A phenylalanine in a loop near the start of the chain marks one end of the binding site on PtxR, a lambda repressor-like protein from Gammaproteobacteria. From there the site runs across helices and loops that mix hydrophobic and charged side chains.

Target sequence: MSQNIFELFTDDPVEFNMKHLKAQLFMVLITLIRQKGWNQATAAHELSITKPRMSNLFKGYLDKFSIDALLHMLVRIGYKVDADFDPENKALPLVINLKKAML

The starting design is a 64-residue minibinder with two helices joined by a loop: SEEREKMIKALERFINSKAGDIKFYTFNLRELPLDEKDRKKHKKEIEESIELIKIAVKELIKLL

Predicted structure:
């Protein structure tokens, strides 16, 4: 009777955390693209990806993108990704920062 | 018990996963130039996620 519902709860914790990270990077990337005021054609050119691939991004087809691809686009848009590691901070030993590369 | 605690944690992770899905689909509806077909699909995914959260919460309450 309730066995079907427990099949729904078999999510892999690793897969969940990776999906969560990918969605967060995606939302940041879209926000930054919109802040630039680019249409899809301009964004595709500036980010050095094909127009069909940019269309997939703007359709929210997250499964078509790897975390690696999203990070590449973030770097191309002018941001850098830094990791701050402090093993003595037991509550927050690692912080990943996305910062604008200022001139 | 250890089995009960494992199920509680699994239900909590599932609920968090579905809440994250709702946040993602909501972001897309607000920020992406979706056509009517994709908008309808996203709204449907949100409603389905809500129903799954309701089911998971009911099971969680039984264990608490």
């Amino acid at each position: 009777m309730s066995q079907n519902i427990f099949e729904l709860f078999t999510d892999d914790p690793v897969e969940f955390n990776m999906k969560h990270l990918k969605a967060q990077l995606f939302m940041v990337l879209i926000t930054l693209i919109r802040q630039k005021g680019w249409n899809q054609a301009t964004a595709a050119h500036e980010l050095s990806i094909t127009k069909p691939r940019m269309s997939n991004l703007f359709k929210g087809y997250l499964d078509k993108f790897s975390i690696d691809a999203l990070l590449h686009m973030l770097v191309r848009i002018g941001y850098k990704v830094d990791a701050d590691f402090d093993p003595e901070n037991k509550a927050l030993p690692l912080v990943i920062n996305l910062k604008k590369a200022m001139l | 018990s250890e089995e009960r605690e494992k199920m509680i944690k699994a239900l909590e992770r599932f609920i968090n996963s579905k809440a994250g899905d709702i946040k993602f689909y909501t972001f897309n509806l607000r920020e992406l130039p979706l056509d009517e077909k994709d908008r309808k699909k996203h709204k449907k995914e949100i409603e389905e996620s809500i129903e799954l959260i309701k089911i998971a919460v009911k099971e969680l309450i039984k264990l608490l």

All structures and outcomes described here are computed predictions, and none comes from an experiment. Each mutant is made from the best design so far, called the incumbent, and compared with it. Residues belong to the binder unless marked as the target's.

## Mutant 1: N28P, L32E

N28, in helix 1, grazes target F26 and G60, while L32, in the loop, rests against target F26, I30 and F58. Replacing them with proline and glutamate is predicted to diminish binding. The mutant cannot be placed reliably on the target. Proline probably disturbs the helix, and glutamate brings a charge to a hydrophobic patch, so either could be responsible.

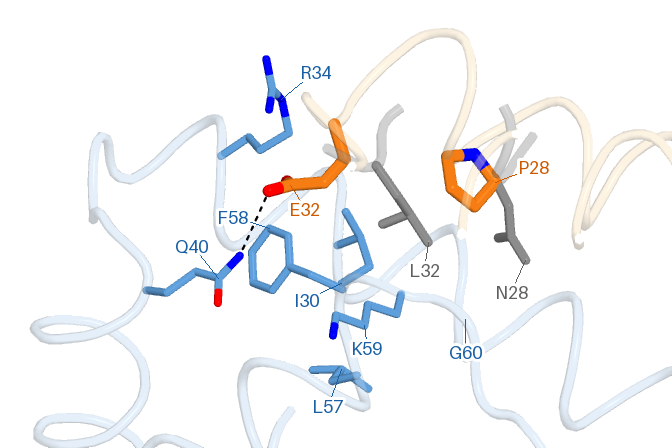
L32E and N28P near target I30, F58 and G60, with old side chains in gray, new ones in orange and target residues in blue. Only one of the repeated predictions is pictured each time, with dashes for its possible hydrogen bonds; the description keeps to bonds found in a majority of the models.

## Mutant 2: K23R, E31H

Both replacements lie in helix 1. K23 touches target M27, and E31 forms a salt bridge and a backbone hydrogen bond with target R34. Predicted binding is about the same, so the incumbent stays. R23 still meets target M27, while H31 keeps the backbone bond and leans on target R34, suggesting that the salt bridge is dispensable.

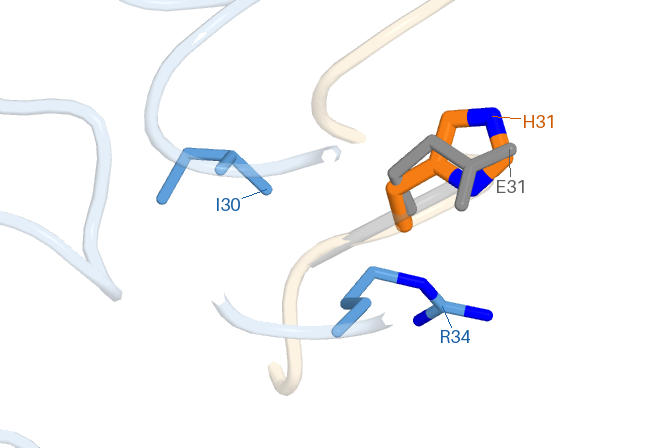
E31H beside target I30 and R34.

## Mutant 3: R13Q, E31T

R13, in helix 1, lies against target P13, and E31 pairs with target R34. This mutant is expected to bind about as well as the incumbent and is not kept. Q13 only brushes the target, and I55 loses touch with target I5. T31 preserves the backbone hydrogen bond to target R34, which may explain why this position accepts different side chains.

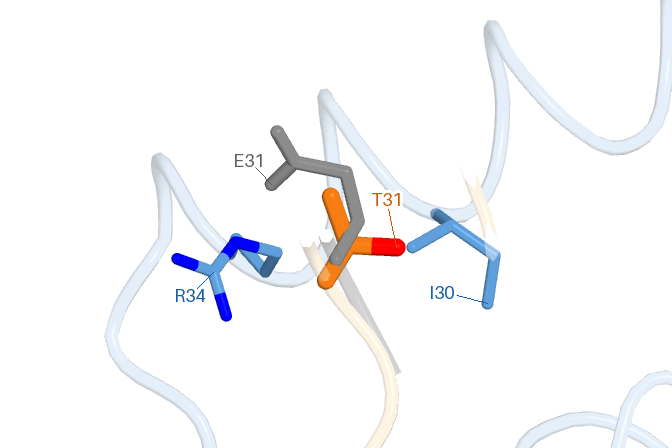
E31T beside target I30 and R34.

## Mutant 4: F24Q, L34M

F24, in helix 1, nestles among target A23, F26 and L62, and the loop residue L34 touches target K59. With glutamine and methionine in their places, the design is expected to be a weaker binder. No dependable bound structure emerges. Trading an aromatic ring for a polar amide in hydrophobic surroundings seems the likelier cause, though L34M may contribute.

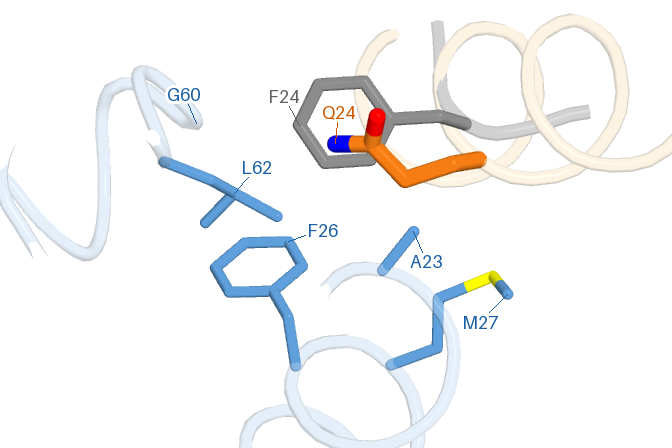
F24Q among target A23, F26, M27 and L62.

## Mutant 5: K23E, F24Q, L32N

K23 contacts target M27, while F24 and L32 cover the hydrophobic surface around target F26. Together the replacements are predicted to diminish binding, and the binder's position becomes uncertain. Polar groups give up favorable interactions with water when buried, and this surface probably offers little in return.

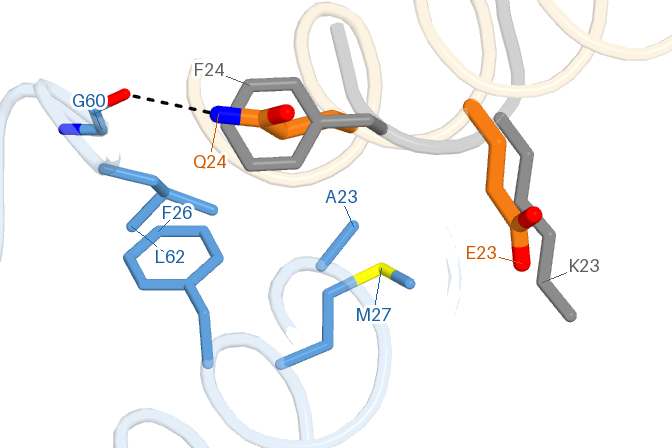
F24Q and K23E near target A23, F26 and M27.

## Mutant 6: R13Q, F14Y, L32V, I55N

In helix 1, R13 meets target P13 and F14 meets target L8 and F9. L32 sits against target F26, I30 and F58, and I55, in helix 2, against target I5. The mutant is expected to be a weaker binder. Its contacts cannot be assigned with confidence, but shortening one hydrophobic side chain and making others more polar plausibly loosens both ends of the interface.

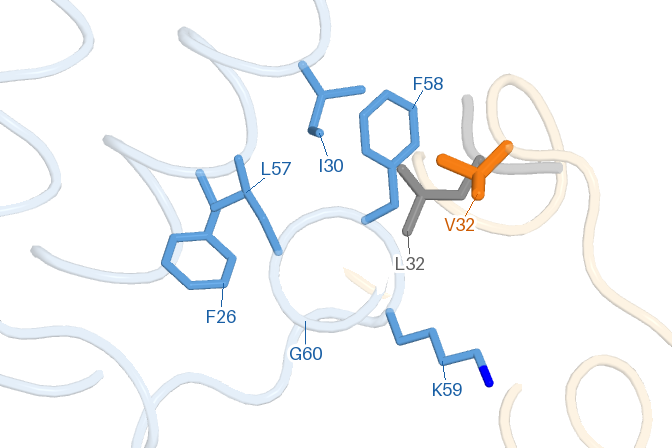
L32V near target F26, I30 and F58.

## Mutant 7: R13M, S17H, N28L

Along helix 1, R13 touches target P13, S17 touches target F16, and N28 just reaches target F26 and G60. This combination is predicted to boost binding and becomes the incumbent.

M13 stays on target P13, H17 adds a hydrogen bond to target N17, and L28 settles against target F26 and G60. Elsewhere, F24 gains target M27 and D38 gains target K59 and Y61, while F27 and L32 leave target F26 and P33 leaves target F58. Leucine probably suits its aromatic neighbor better than asparagine does, although histidine's longer reach may matter as much.

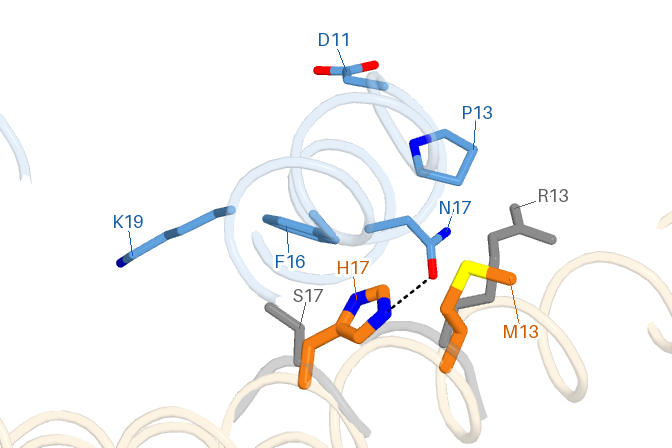
S17H and R13M near target P13, F16 and N17.

## Mutant 8: M7K, A10S, E12I, M13R

Early in helix 1, M7 contacts target F6, A10 skims target F9 and T10, and M13 lies on target P13. E12 has no lasting contact with the target. The replacements are predicted to boost binding greatly, and all four are carried forward.

S10 now donates a hydrogen bond to target D11, and the restored R13 forms a salt bridge with the same residue. K7 still touches target F6, I12 remains out of contact, and P33 regains target F58. Arginine lacks this bridge in the starting design, so serine and arginine may work together around the carboxylate.

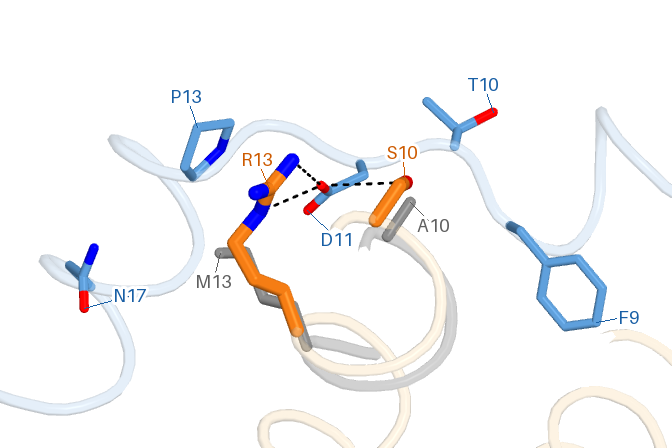
M13R and A10S near target F9, D11 and P13.

## Mutant 9: S10K, R13K, L34K, L52V

S10 and R13 hold target D11, L34 touches target K59, and L52, in helix 2, grazes target L8 and F9. The result is expected to be a much weaker binder. K10 lies against target F9, K13 only brushes target F16, K34 loses steady contact, and V52 hardly reaches target I5. L28 also slips off the target. Neither K10 nor K13 engages target D11, suggesting that geometry matters there as well as charge.

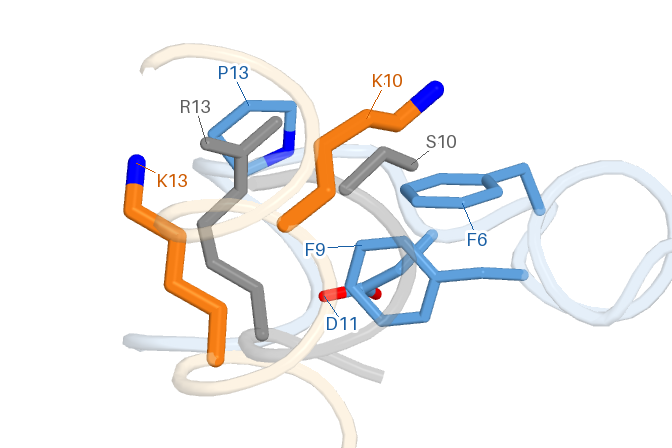
S10K and R13K near target F9, D11 and P13.

## Mutant 10: L11V, F14W, E59M

L11 and F14 both press against target F9 from helix 1, and E59, in helix 2, touches target I5. These replacements are predicted to diminish binding. V11 scarcely reaches target F9, and W14 lies on target F16 instead. M59 does pick up target F9, but apparently cannot make up for the poorer fit of helix 1 around that ring.

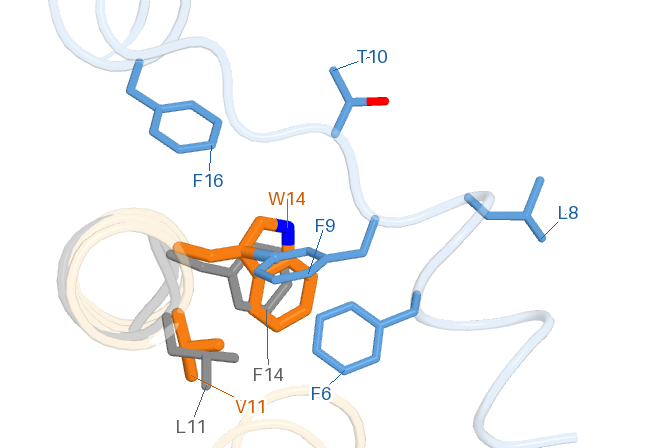
F14W and L11V near target F6, F9 and F16.

## Mutant 11: L11K, F14L, L52F

L11 and F14 flank target F9, which L52 touches only lightly. This mutant is expected to be a far weaker binder. L14 contacts target F6, F9 and F16, and F52 contacts target I5 and F6, but K11 merely skims target F6. I55 and E59 also move onto target F6. A new charge and redistributed bulk may rearrange this hydrophobic cluster, a reminder that new contacts need not mean a better fit.

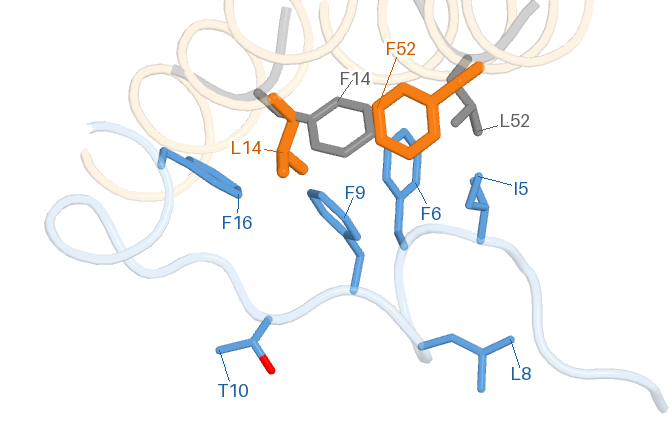
F14L and L52F near target I5, F6, F9 and F16.

## Mutant 12: D21S, F24K, K41D

D21, in helix 1, forms a salt bridge with target K19. F24 sits among target A23, F26, M27 and L62, and K41, in helix 2, lies along target Y61. Changing all three is predicted to diminish binding sharply, leaving no trustworthy model of the complex. Burying lysine's charge where the phenyl ring sat is a likely cause, though the other replacements cannot be excluded.

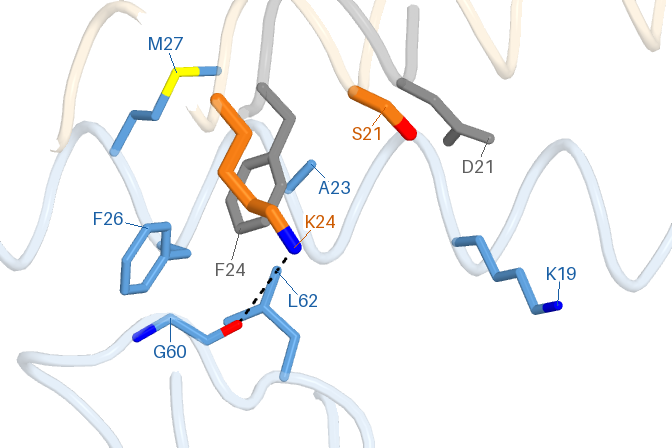
F24K and D21S near target K19, A23, F26 and L62.

## Mutant 13: D21M, I46V

D21 pairs with target K19, whereas I46, in helix 2, makes no steady target contact. The mutant is expected to be a stronger binder and takes over as the incumbent.

M21 lies against target K19 and L11 gains target F6, while P33 loses target F58 and H42 loses target Y61. An exposed salt bridge is often worth little, and methionine may do better against lysine's hydrocarbon stem. An indirect effect of V46 is also possible.

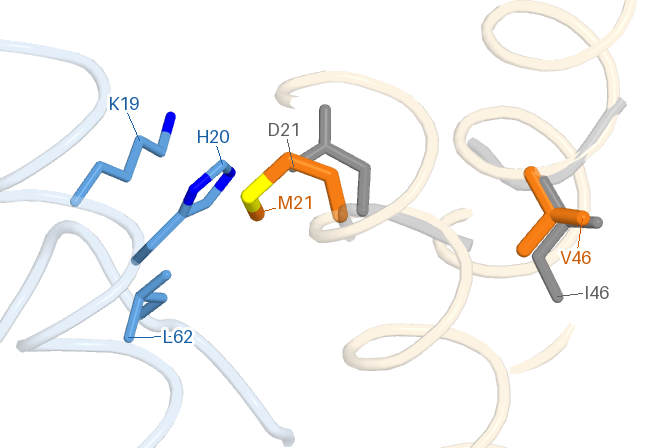
D21M and I46V, shown with target K19, H20 and L62.

## Mutant 14: G20Y, M21G

G20, in helix 1, lightly touches target H20, and M21 rests on target K19. Predicted binding is essentially unchanged, and the incumbent remains. Y20 lies against target H20 and Q24 and forms hydrogen bonds with both, while G21 loses contact. The gain at one position may cancel the loss at the next.

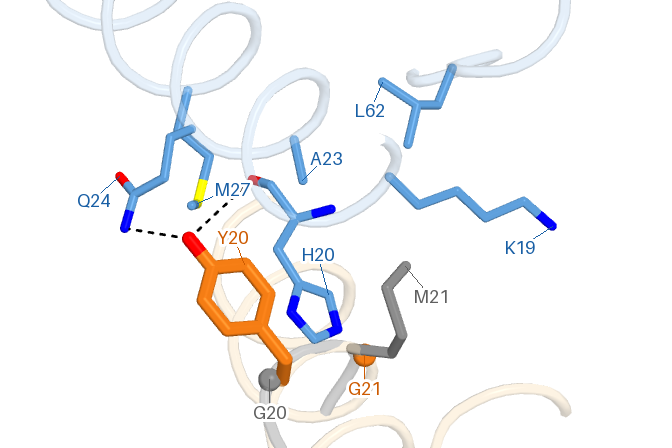
G20Y and M21G near target K19, H20 and Q24.

## Mutant 15: F14Y, E31V, A56P

F14 and A56 approach target F9 from different helices, and E31 pairs with target R34. This set is predicted to diminish binding substantially. Y14 shifts to target F16, P56 loses contact, and S10 fits less closely against target D11. V31 keeps the backbone hydrogen bond, so suspicion falls on the added hydroxyl at position 14 and on proline distorting helix 2.

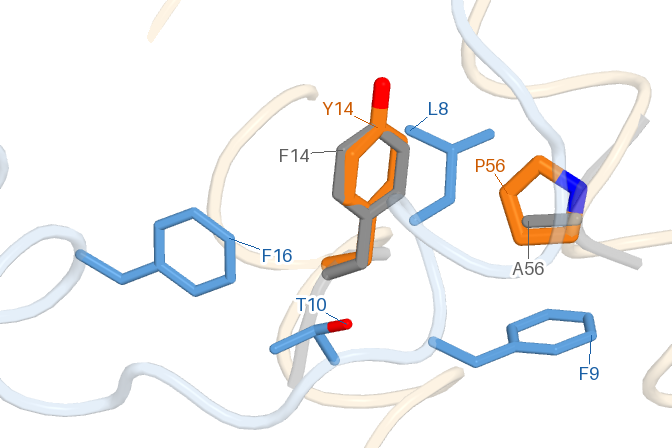
F14Y and A56P near target L8, F9 and F16.

## Mutant 16: H17F, A56L

In the incumbent, H17 touches target F16 and H20 and hydrogen-bonds to the latter, while A56 abuts target F9. The more hydrophobic mutant is expected to be a weaker binder. F17 contacts target F16 and K19 without those hydrogen bonds. L56 reaches target I5 and F9, but I55 loses target F9 and L28 loses target F26. Lost polar bonding or crowding by leucine could account for this.

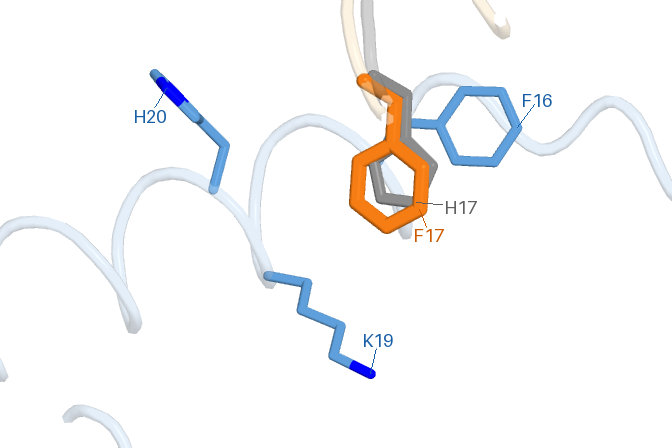
H17F near target F16, K19 and H20.

## Mutant 17: F27V, E59V

F27, in helix 1, spans target M27 and I30, and E59 lies against target I5 and F9. Valine at both positions is predicted to diminish binding. V27 keeps target M27 but falls short of target I30, and V59 exchanges target F9 for target F6. Valine's short reach and modest helix-forming tendency may both count against it.

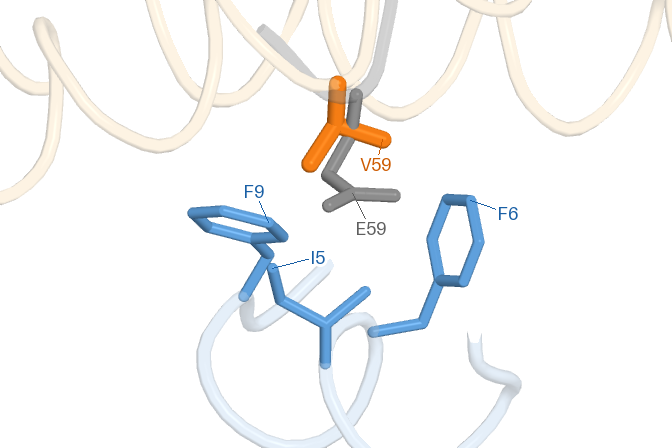
E59V near target I5, F6 and F9.

## Mutant 18: G20L, F24M, E31Q, L52M

G20 grazes target H20, and L52 grazes target L8 and F9. F24 occupies the patch around target F26, and E31 bridges to target R34. The design is expected to be a much weaker binder.

L20 now contacts target H20 and A23, M52 contacts target F9, and Q31 retains only the backbone bond. M24 keeps target A23, M27 and L62 but misses target F26. Losing that contact between aromatic rings is a plausible cause, though four simultaneous replacements leave it unproven.

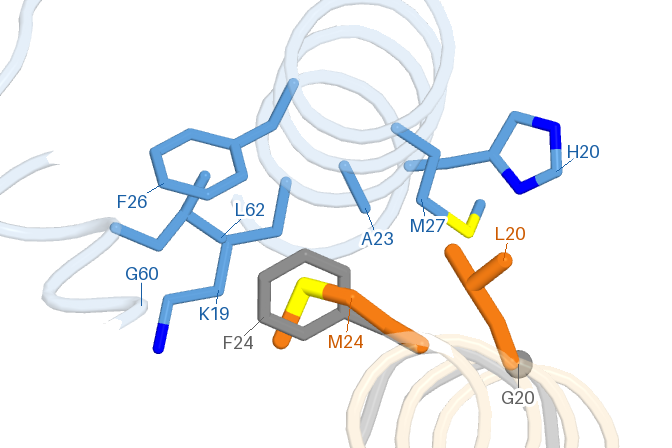
F24M and G20L near target H20, A23, F26 and L62.

## Mutant 19: F24E, K41H, L52F, A56L

F24 contacts target A23, F26, M27 and L62, and K41 contacts target Y61. A56 touches target F9, as L52 does faintly. These replacements are predicted to diminish binding severely, and no reliable bound arrangement is found. A carboxylate probably suits the hydrophobic patch poorly, and the larger side chains at 52 and 56 may crowd target F9.

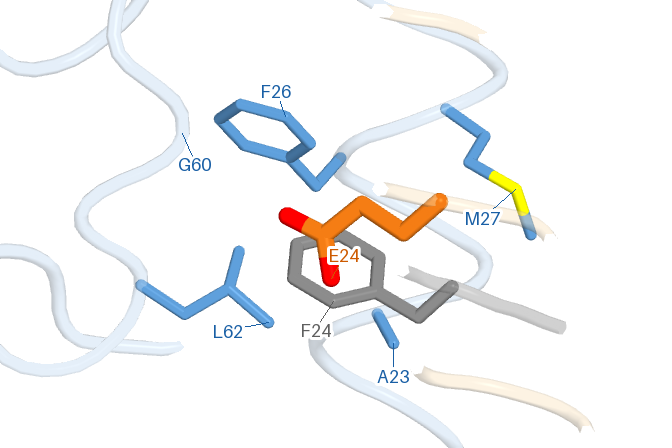
F24E among target A23, F26, M27 and L62.

## What this target wants

The best design overall is mutant 13, which is expected to be a far stronger binder than the starting design and has a confidently modelled interface. It carries M7K, A10S, E12I, S17H, D21M, N28L and I46V, with position 13 back at its original arginine.

Final sequence: SEEREKKIKSLIRFINHKAGMIKFYTFLLRELPLDEKDRKKHKKEVEESIELIKIAVKELIKLL

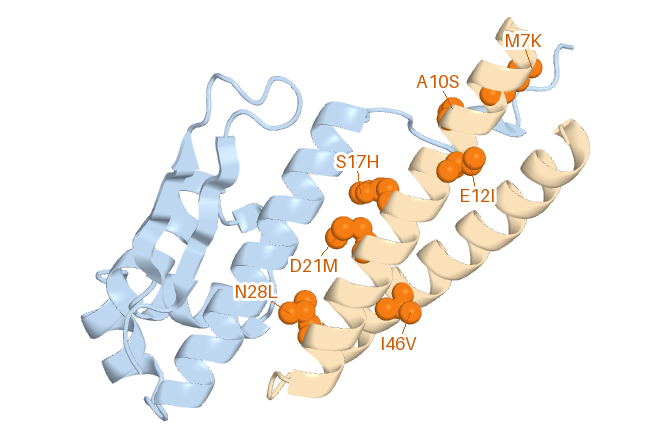
The whole final complex, with the target in pale blue, the binder in pale orange and side chains that differ from the start as orange spheres.

Every mutant combines replacements, so the preferences of single positions are inferences. The predictions favor a binder that covers two hydrophobic regions. Around target F9, they favor L11 and F14 on helix 1, joined by I55, a small A56 and the long side chain of E59 on helix 2. Around target F26, M27 and I30, they favor phenylalanines at 24 and 27 and leucines at 28 and 32. Nearby, L34, D38, K41 and H42 line the target loop from K59 to Y61.

Between these regions, the predictions favor serine at 10 and arginine at 13 for target D11, a hydrogen-bonding histidine at 17 for target H20, and methionine at 21 along target K19. Position 31 appears more forgiving, with histidine and threonine both preserving the backbone bond to target R34.

The designs predicted to bind best avoid charged or polar side chains at 11, 24 and 32, lysines at 10 and 13, and prolines within the helices. They also keep the phenylalanines at 14, 24 and 27, where even hydrophobic substitutes appear only in mutants expected to be weaker binders.